# Mutating a minibinder against a LisH domain-containing protein

The target is a LisH domain-containing protein from a marine sediment metagenome.

Target sequence: MPHIKDIDRDLYDTTLKNPAPNPGVLNYQLTLVIIEYLRVHGLKYKTCNDIVGALTNCLHEFQRQVQDPYEDEKIAENGNVYAAMVTPPVV

Starting binder: GYSEDEKIARQLIKIFKRTYRIAEGPMDDEGVEENFNMFADVYLELGGKLSREEARRIYDEVLNQ

Modelled complex:
Amino acid sequence: MPHIKDIDRDLYDTTLKNPAPNPGVLNYQLTLVIIEYLRVHGLKYKTCNDIVGALTNCLHEFQRQVQDPYEDEKIAENGNVYAAMVTPPVV
Amino acid sequence: GYSEDEKIARQLIKIFKRTYRIAEGPMDDEGVEENFNMFADVYLELGGKLSREEARRIYDEVLNQ
């Protein structure tokens, strides 16, 4: 879990207005977040390294906290990349 | 080593490869072209000092790693 204090979480919590319906849109949304971080902090080697670190940590936390328990309850064998193959529930 | 400008381009390329891989999986030929164009457009818009041609050469080098 990222180390963000509860009061800071209230400030930076945002709900996406338009959830991504597919991986292409997800890629675009991730890219937009990265672009804005670069715009604010500058196109610098350190800024890029910070982004790489954030992406790596995000992936590792997803695997540890979500994907690993999910694999214990479900048979998933198709070699998907980071649960990108998980189909949303049909209502 | 690489120049500072080249180091920046390389890291940004890695970022665009990783976000694509996370979201869409392995790139086919069309995905590579799309990914390069997204990277290059952002790089140049944000003030990258290398030309698009130089950025393409570096992109292809990183892709083969």
């Amino acid at each position: 879990m990222p180390h963000i204090k509860d009061i800071d979480r209230d400030l930076y919590d945002t709900t996406l207005k338009n959830p991504a319906p597919n991986p292409g849109v997800l890629n675009y949304q991730l890219t937009l977040v990265i672009i804005e971080y670069l715009r604010v902090h500058g196109l610098k080697y350190k800024t890029c390294n910070d982004i790489v670190g954030a992406l790596t940590n995000c992936l590792h936390e997803f695997q540890r906290q979500v994907q690993d328990p999910y694999e214990d309850e479900k048979i998933a064998e198709n070699g998907n990349v980071y649960a990108a193959m998980v189909t949303p529930p049909v209502v | 080593g690489y120049s500072e400008d080249e180091k920046i381009a390389r890291q940004l390329i890695k970022i665009f490869k990783r976000t694509y891989r996370i979201a869409e999986g392995p790139m086919d030929d069309e995905g590579v072209e799309e990914n390069f164009n997204m990277f290059a457009d952002v790089y140049l818009e944000l003030g990258g000092k290398l030309s698009r041609e130089e950025a393409r050469r570096i992109y292809d080098e990183v892709l083969n790693q």

All structures and effects here come from computation, and none from experiment.

## 1. Phe16His/Tyr20Ser

Up, down, or flat: how does Phe16His/Tyr20Ser in the binder affect predicted binding?

Down. Binder Phe16 rests against target Thr31 and Tyr20 grazes target Asn27, whereas the mutant cannot be placed reliably. Trading two large rings for smaller polar groups may cost nonpolar contact. The starting design remains the incumbent, the best so far.

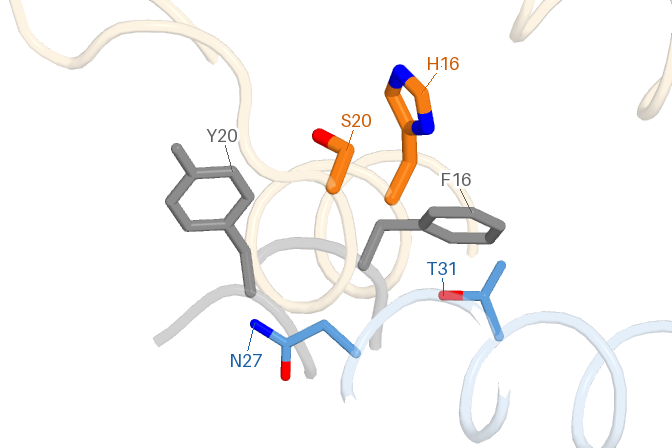
Phe16His/Tyr20Ser beside target Asn27 and Thr31, with old side chains gray, new ones orange and target residues blue. Only one of the repeated predictions is pictured each time, with dashes for its possible hydrogen bonds; only those that persist from model to model count as bonds in the text.

## 2. Glu4Phe/Arg21Trp

Is predicted binding preserved, improved, or reduced following Glu4Phe/Arg21Trp?

Greatly reduced. Binder Glu4 only brushes target Tyr45, and binder Arg21 has no steady partner. These sparse contacts do not explain why the mutant lacks a dependable binding mode.

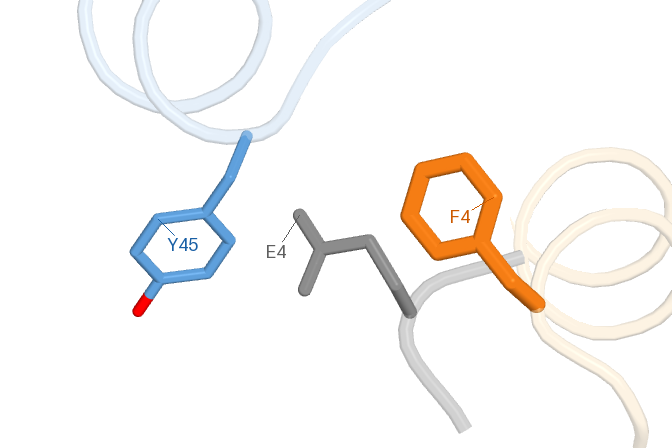
Glu4Phe beside target Tyr45.

## 3. Arg21Met/Gly48Trp

Would Arg21Met/Gly48Trp tighten or loosen the modelled grip on the target?

Loosen it sharply. Binder Gly48 sits in a loop, just touching target Leu43, and the mutant's placement is uncertain. Tryptophan may crowd that spot or strain the loop, though Arg21Met could also contribute.

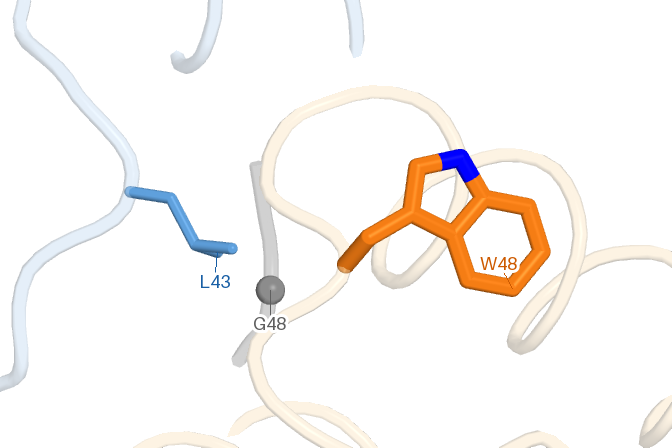
Gly48Trp overlaid on the incumbent's pose, near target Leu43.

## 4. Leu12Met/Ile15Lys

Does Leu12Met/Ile15Lys send computed binding up or down, or leave it flat?

Far down. In the binder's first helix, Ile15 meets target Ile34, Cys48, Ile51 and Val52, while Leu12 skims target Leu38, Leu43 and Cys48. No convincing complex emerges for the mutant, plausibly because this greasy patch cannot accommodate lysine's length and charge, although the methionine may matter too.

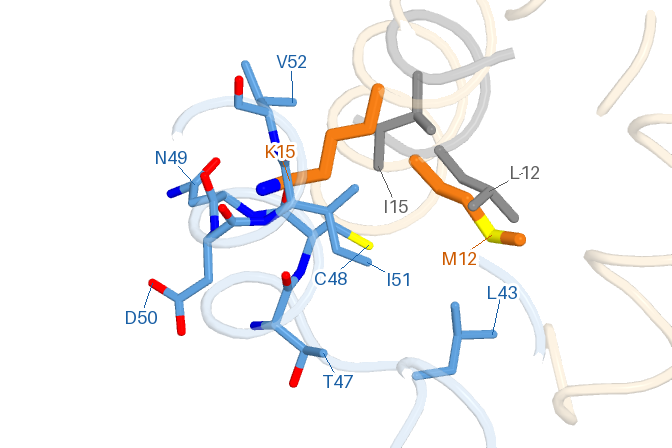
Leu12Met/Ile15Lys overlaid on the incumbent's pose, near target Leu43, Cys48, Ile51 and Val52.

## 5. Leu12Gln

Following Leu12Gln, is binding expected to be preserved, improved, or reduced?

Reduced, by a wide margin. Binder Leu12 touches target Leu38, Leu43 and Cys48 only lightly, yet this mutation alone leaves no trustworthy pose. A polar amide probably suits those nonpolar neighbours poorly, or unsettles the binder's own packing.

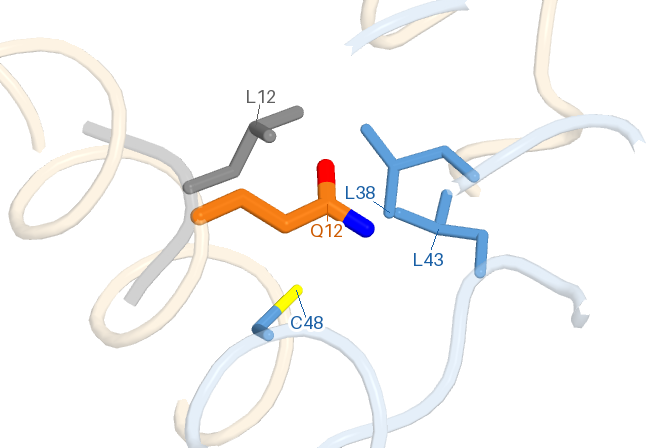
Leu12Gln overlaid on the incumbent's pose, near target Leu38, Leu43 and Cys48.

## 6. Ile22Met/Leu46Val

Would Ile22Met/Leu46Val tighten or loosen the predicted hold?

Loosen it. Leu46, in the binder's second helix, lies against target Leu38, Arg39 and Leu43, while binder Ile22 makes no steady contact. The mutant has no reliable placement. Valine may be too short to fill leucine's space, but the two effects cannot be separated.

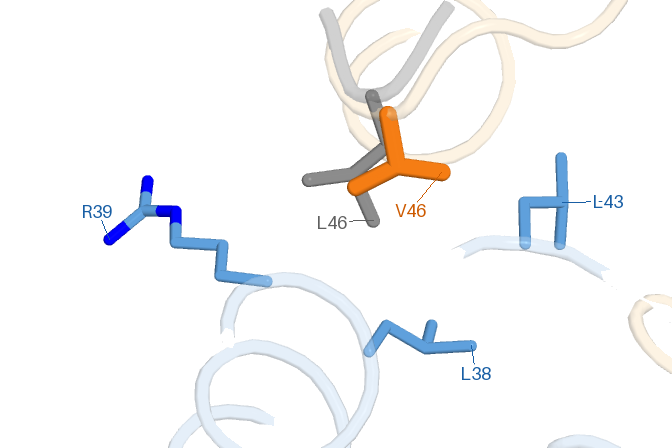
Leu46Val beside target Leu38, Arg39 and Leu43.

## 7. Ile15Ala

Up, down, or flat: what does Ile15Ala do to predicted binding?

Far up. Where isoleucine presses on target Ile34, Cys48, Ile51 and Val52, alanine merely grazes the patch. However, binder Leu12 now packs against target Cys48, Arg18 against target Leu55, and Thr19 against target Leu30, although Leu46 loses its packing with target Arg39. A smaller side chain apparently lets the helix settle closer. This mutant becomes the incumbent.

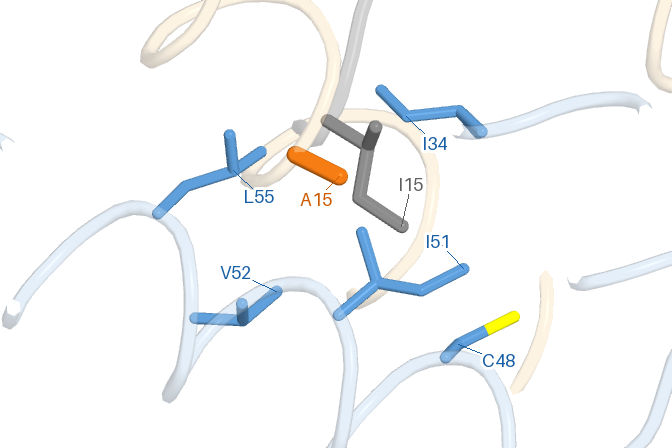
Ile15Ala among target Ile34, Cys48, Ile51, Val52 and Leu55.

## 8. Thr19Ile/Glu61Asp

Is modelled binding preserved, improved, or reduced by Thr19Ile/Glu61Asp?

Improved. Binder Ile19 keeps threonine's contacts with target Leu30, Ile34 and Leu55 and adds target Asn27, while binder Phe16 gains target Ile34. Position 61, in the binder's third helix, has no steady partner either way, so the more hydrophobic isoleucine is the likelier, though unproven, cause. Both mutations carry forward.

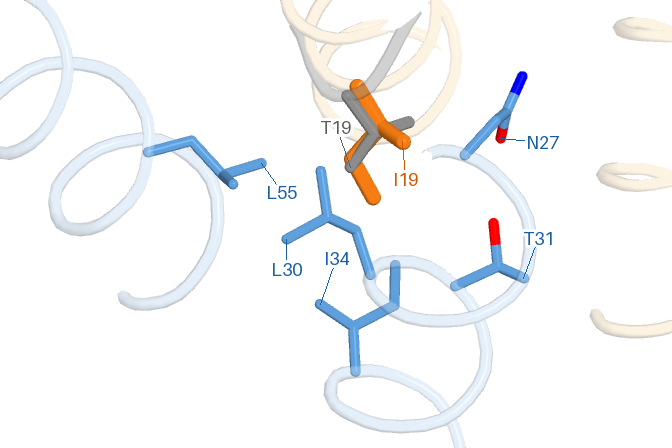
Thr19Ile among target Asn27, Leu30, Ile34 and Leu55.

## 9. Ala15Ile/Glu45Arg

Would Ala15Ile/Glu45Arg tighten or loosen the computed grip?

Loosen it greatly. Binder Ile15 regains target Cys48, Ile51 and Val52, but binder Leu12, Phe16 and Ile19 lose their packing against target Cys48, Ile34 and Leu55, respectively. Isoleucine seems to prop the helix away. Glu45Arg also removes a light contact with target Arg39 and may add charge repulsion.

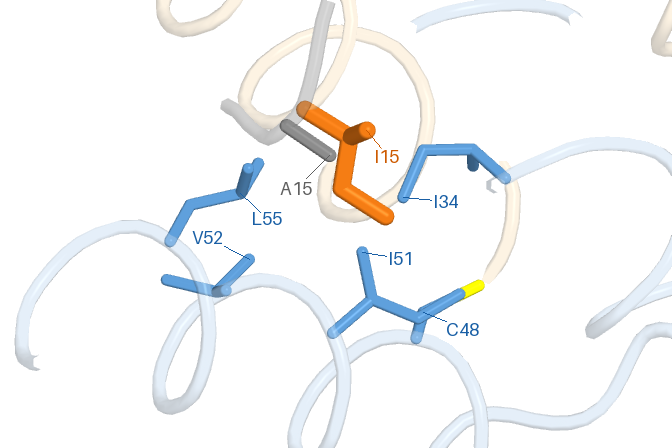
Ala15Ile among target Ile34, Cys48, Ile51, Val52 and Leu55.

## 10. Phe16Tyr/Tyr20Arg

Is predicted binding up, down, or flat with Phe16Tyr/Tyr20Arg?

Down. Binder position 16 still lies against target Thr31 and Ile34, and binder position 20 still grazes target Asn27. The unchanged contacts leave the decline unexplained.

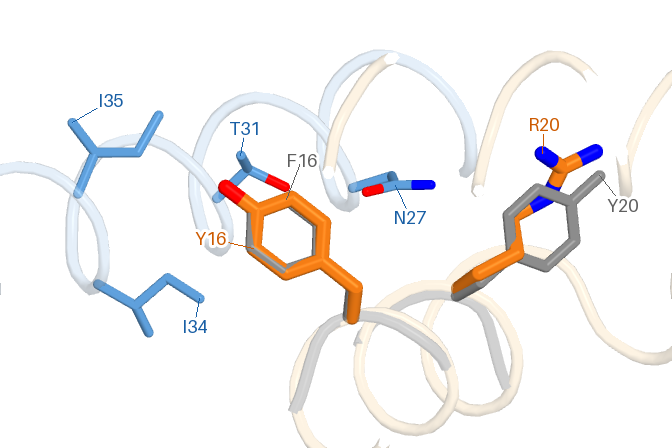
Phe16Tyr/Tyr20Arg beside target Asn27, Thr31, Ile34 and Ile35.

## 11. Lys17Arg/Arg18Leu

Does Lys17Arg/Arg18Leu preserve, improve, or reduce computed binding?

It improves it. Binder Arg18 leans on target Leu55 and hydrogen-bonds to target Thr56. Leucine gives up that bond but touches both Val52 and Leu55 of the target, a nonpolar pair that probably suits it. Binder position 17 has no steady contact before or after, and its share is unknown. Both mutations join the incumbent.

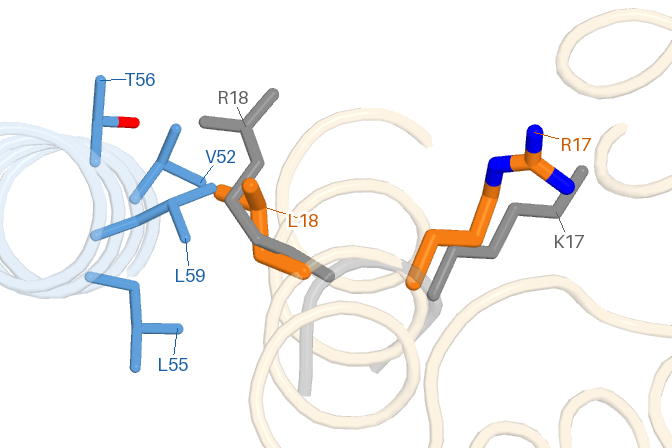
Lys17Arg/Arg18Leu with target Val52, Leu55, Thr56 and Leu59.

## 12. Ala15Lys/Leu46Val

Is Ala15Lys/Leu46Val expected to tighten or loosen the grip?

Loosen it severely. Binder Ala15 faces target Ile34, Ile51, Val52 and Leu55, and binder Leu46 rests on target Leu38 and Arg39. The mutant finds no dependable pose. Burying a long, charged lysine is a likely penalty, and the shorter valine may add to it.

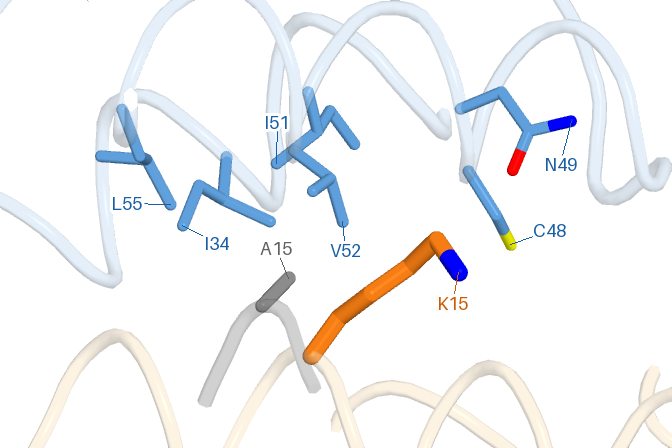
Ala15Lys among target Ile34, Cys48, Ile51, Val52 and Leu55.

## 13. Leu12Met/Ala23Val

Up, down, or flat: where does Leu12Met/Ala23Val take modelled binding?

Far down. Binder Leu12 sits firmly against target Cys48, whereas methionine only brushes target Leu38, Leu43 and Cys48. Binder Val23 keeps alanine's contacts with target Leu26 and Asn27 and adds target Pro23. Looser packing at the first site or crowding at the second could be responsible.

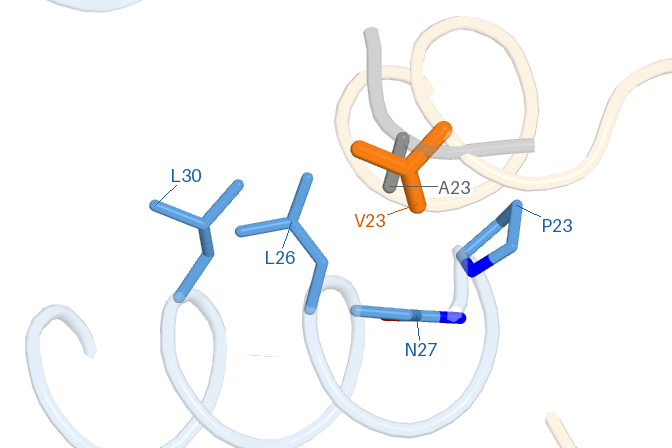
Ala23Val beside target Pro23, Leu26, Asn27 and Leu30.

## 14. Ala23Trp/Tyr43Ile

Is predicted binding preserved, improved, or reduced following Ala23Trp/Tyr43Ile?

Heavily reduced. Binder Ala23 nestles against target Leu26 and Asn27, and binder Tyr43 against target Leu43, but the mutant cannot be positioned with confidence. Tryptophan may not fit alanine's space, and isoleucine may lack tyrosine's reach.

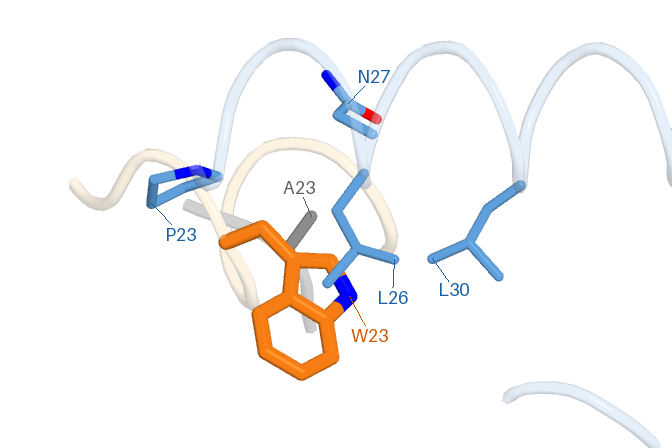
Ala23Trp beside target Pro23, Leu26, Asn27 and Leu30.

## 15. Leu18Val/Glu24Lys

Would Leu18Val/Glu24Lys tighten or loosen the modelled hold?

Neither, likely. Binder Val18 keeps target Leu55 but loses target Val52, while binder Lys24 keeps target Pro23 but loses the packing and hydrogen bond with target Asn27. A new contact between binder Ile22 and target Leu30 may compensate. The incumbent stays.

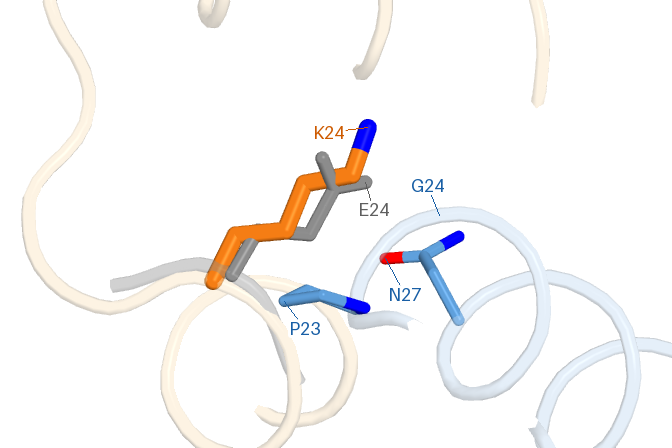
Glu24Lys beside target Pro23, Gly24 and Asn27.

## 16. Tyr2Phe/Glu24Asn

Up, down, or flat: how does computed binding respond to Tyr2Phe/Glu24Asn?

Roughly flat. Binder Asn24 packs less against target Asn27 than glutamate does, but still hydrogen-bonds to it and touches target Pro23. Binder position 2, in a loop, has no steady partner either way. Glutamate's charge appears dispensable here, and the incumbent is kept.

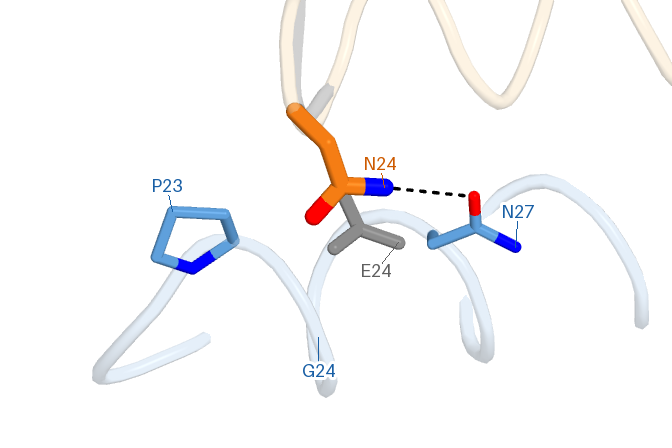
Glu24Asn beside target Pro23, Gly24 and Asn27.

## 17. Leu18Val

With Leu18Val alone, is predicted binding preserved, improved, or reduced?

Essentially preserved. Valine again holds target Leu55 and releases target Val52, while binder Ile22 picks up target Leu30. One hydrophobic contact seems to replace another, and the incumbent retains leucine.

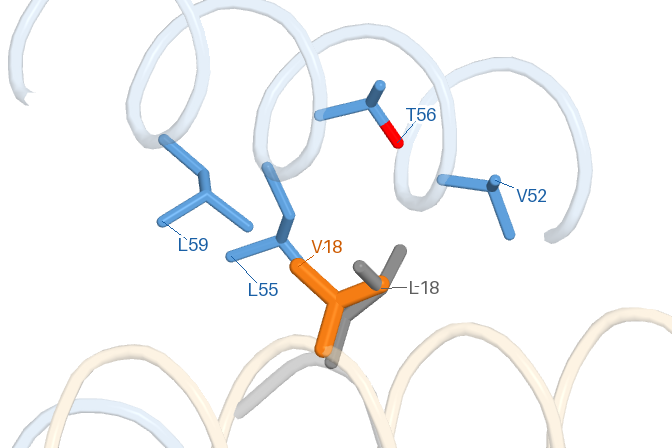
Leu18Val beside target Val52, Leu55, Thr56 and Leu59.

## 18. Leu12Tyr/Leu46Phe

Would Leu12Tyr/Leu46Phe tighten or loosen the predicted grip?

Loosen it drastically. Binder Leu12 fits against target Cys48, and binder Leu46 against target Leu38 and Arg39. With both replaced, no credible pose remains. Rigid aromatic rings may be too bulky for either site or both.

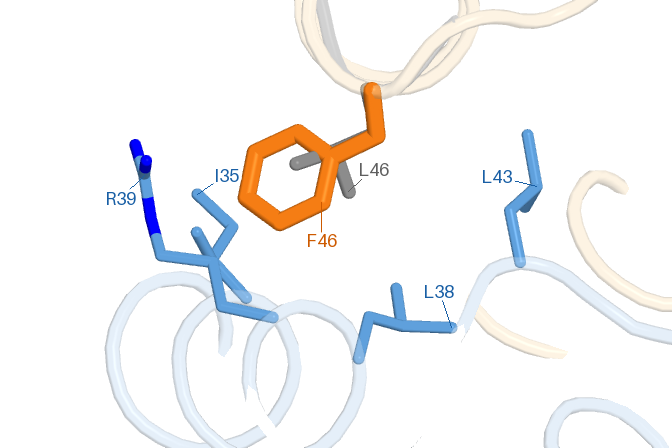
Leu46Phe overlaid on the incumbent's pose, near target Ile35, Leu38, Arg39 and Leu43.

## 19. Ala15Met

Up, down, or flat: how does Ala15Met affect modelled binding?

Far down. Methionine replaces alanine's light touch with packing against target Ile34, Cys48, Ile51, Val52 and Leu55, yet binder Leu12 loses its hold on target Cys48. Extra bulk here probably wins local contacts at the expense of the helix's overall fit.

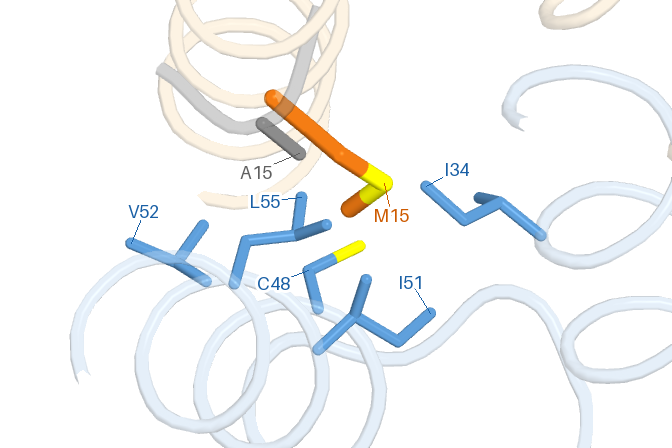
Ala15Met among target Ile34, Cys48, Ile51, Val52 and Leu55.

## What the target wants

The best design is mutant 11, which carries Ile15Ala/Lys17Arg/Arg18Leu/Thr19Ile/Glu61Asp. Its interface is confidently modelled, and it is predicted to bind far better than the starting design.

Final binder: GYSEDEKIARQLIKAFRLIYRIAEGPMDDEGVEENFNMFADVYLELGGKLSREEARRIYDDVLNQ

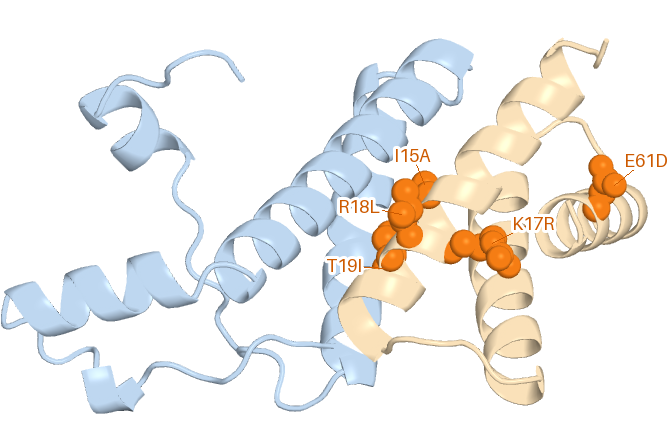
The final complex, with the target pale blue, the binder pale orange and side chains that differ from the start as orange spheres.

The predictions favor a first helix that lies close along the target's hydrophobic surface. The clearest preferences in the binder are alanine over isoleucine or methionine at 15, and leucine over glutamine at 12. Leucine and valine serve about equally at 18, beside target Leu55. Paired mutations suggest isoleucine at binder position 19, phenylalanine at 16, alanine at 23 and leucine at 46, while 24 tolerates lysine or asparagine.

Binder Lys7, Ile8 and Gln11 gather around target Tyr45, and binder Arg21 and Ile22 reach target Leu59. Binder Met38, Val42 and Tyr43 cover target Thr31, Ile35 and Leu43. None of these binder positions is tested alone.

The predictions argue against bulk or charge at binder position 15 and polarity at 12, and less certainly against larger side chains at 12, 23, 46 and 48. They favor a close fit of the whole helix over the most contacts for any one residue.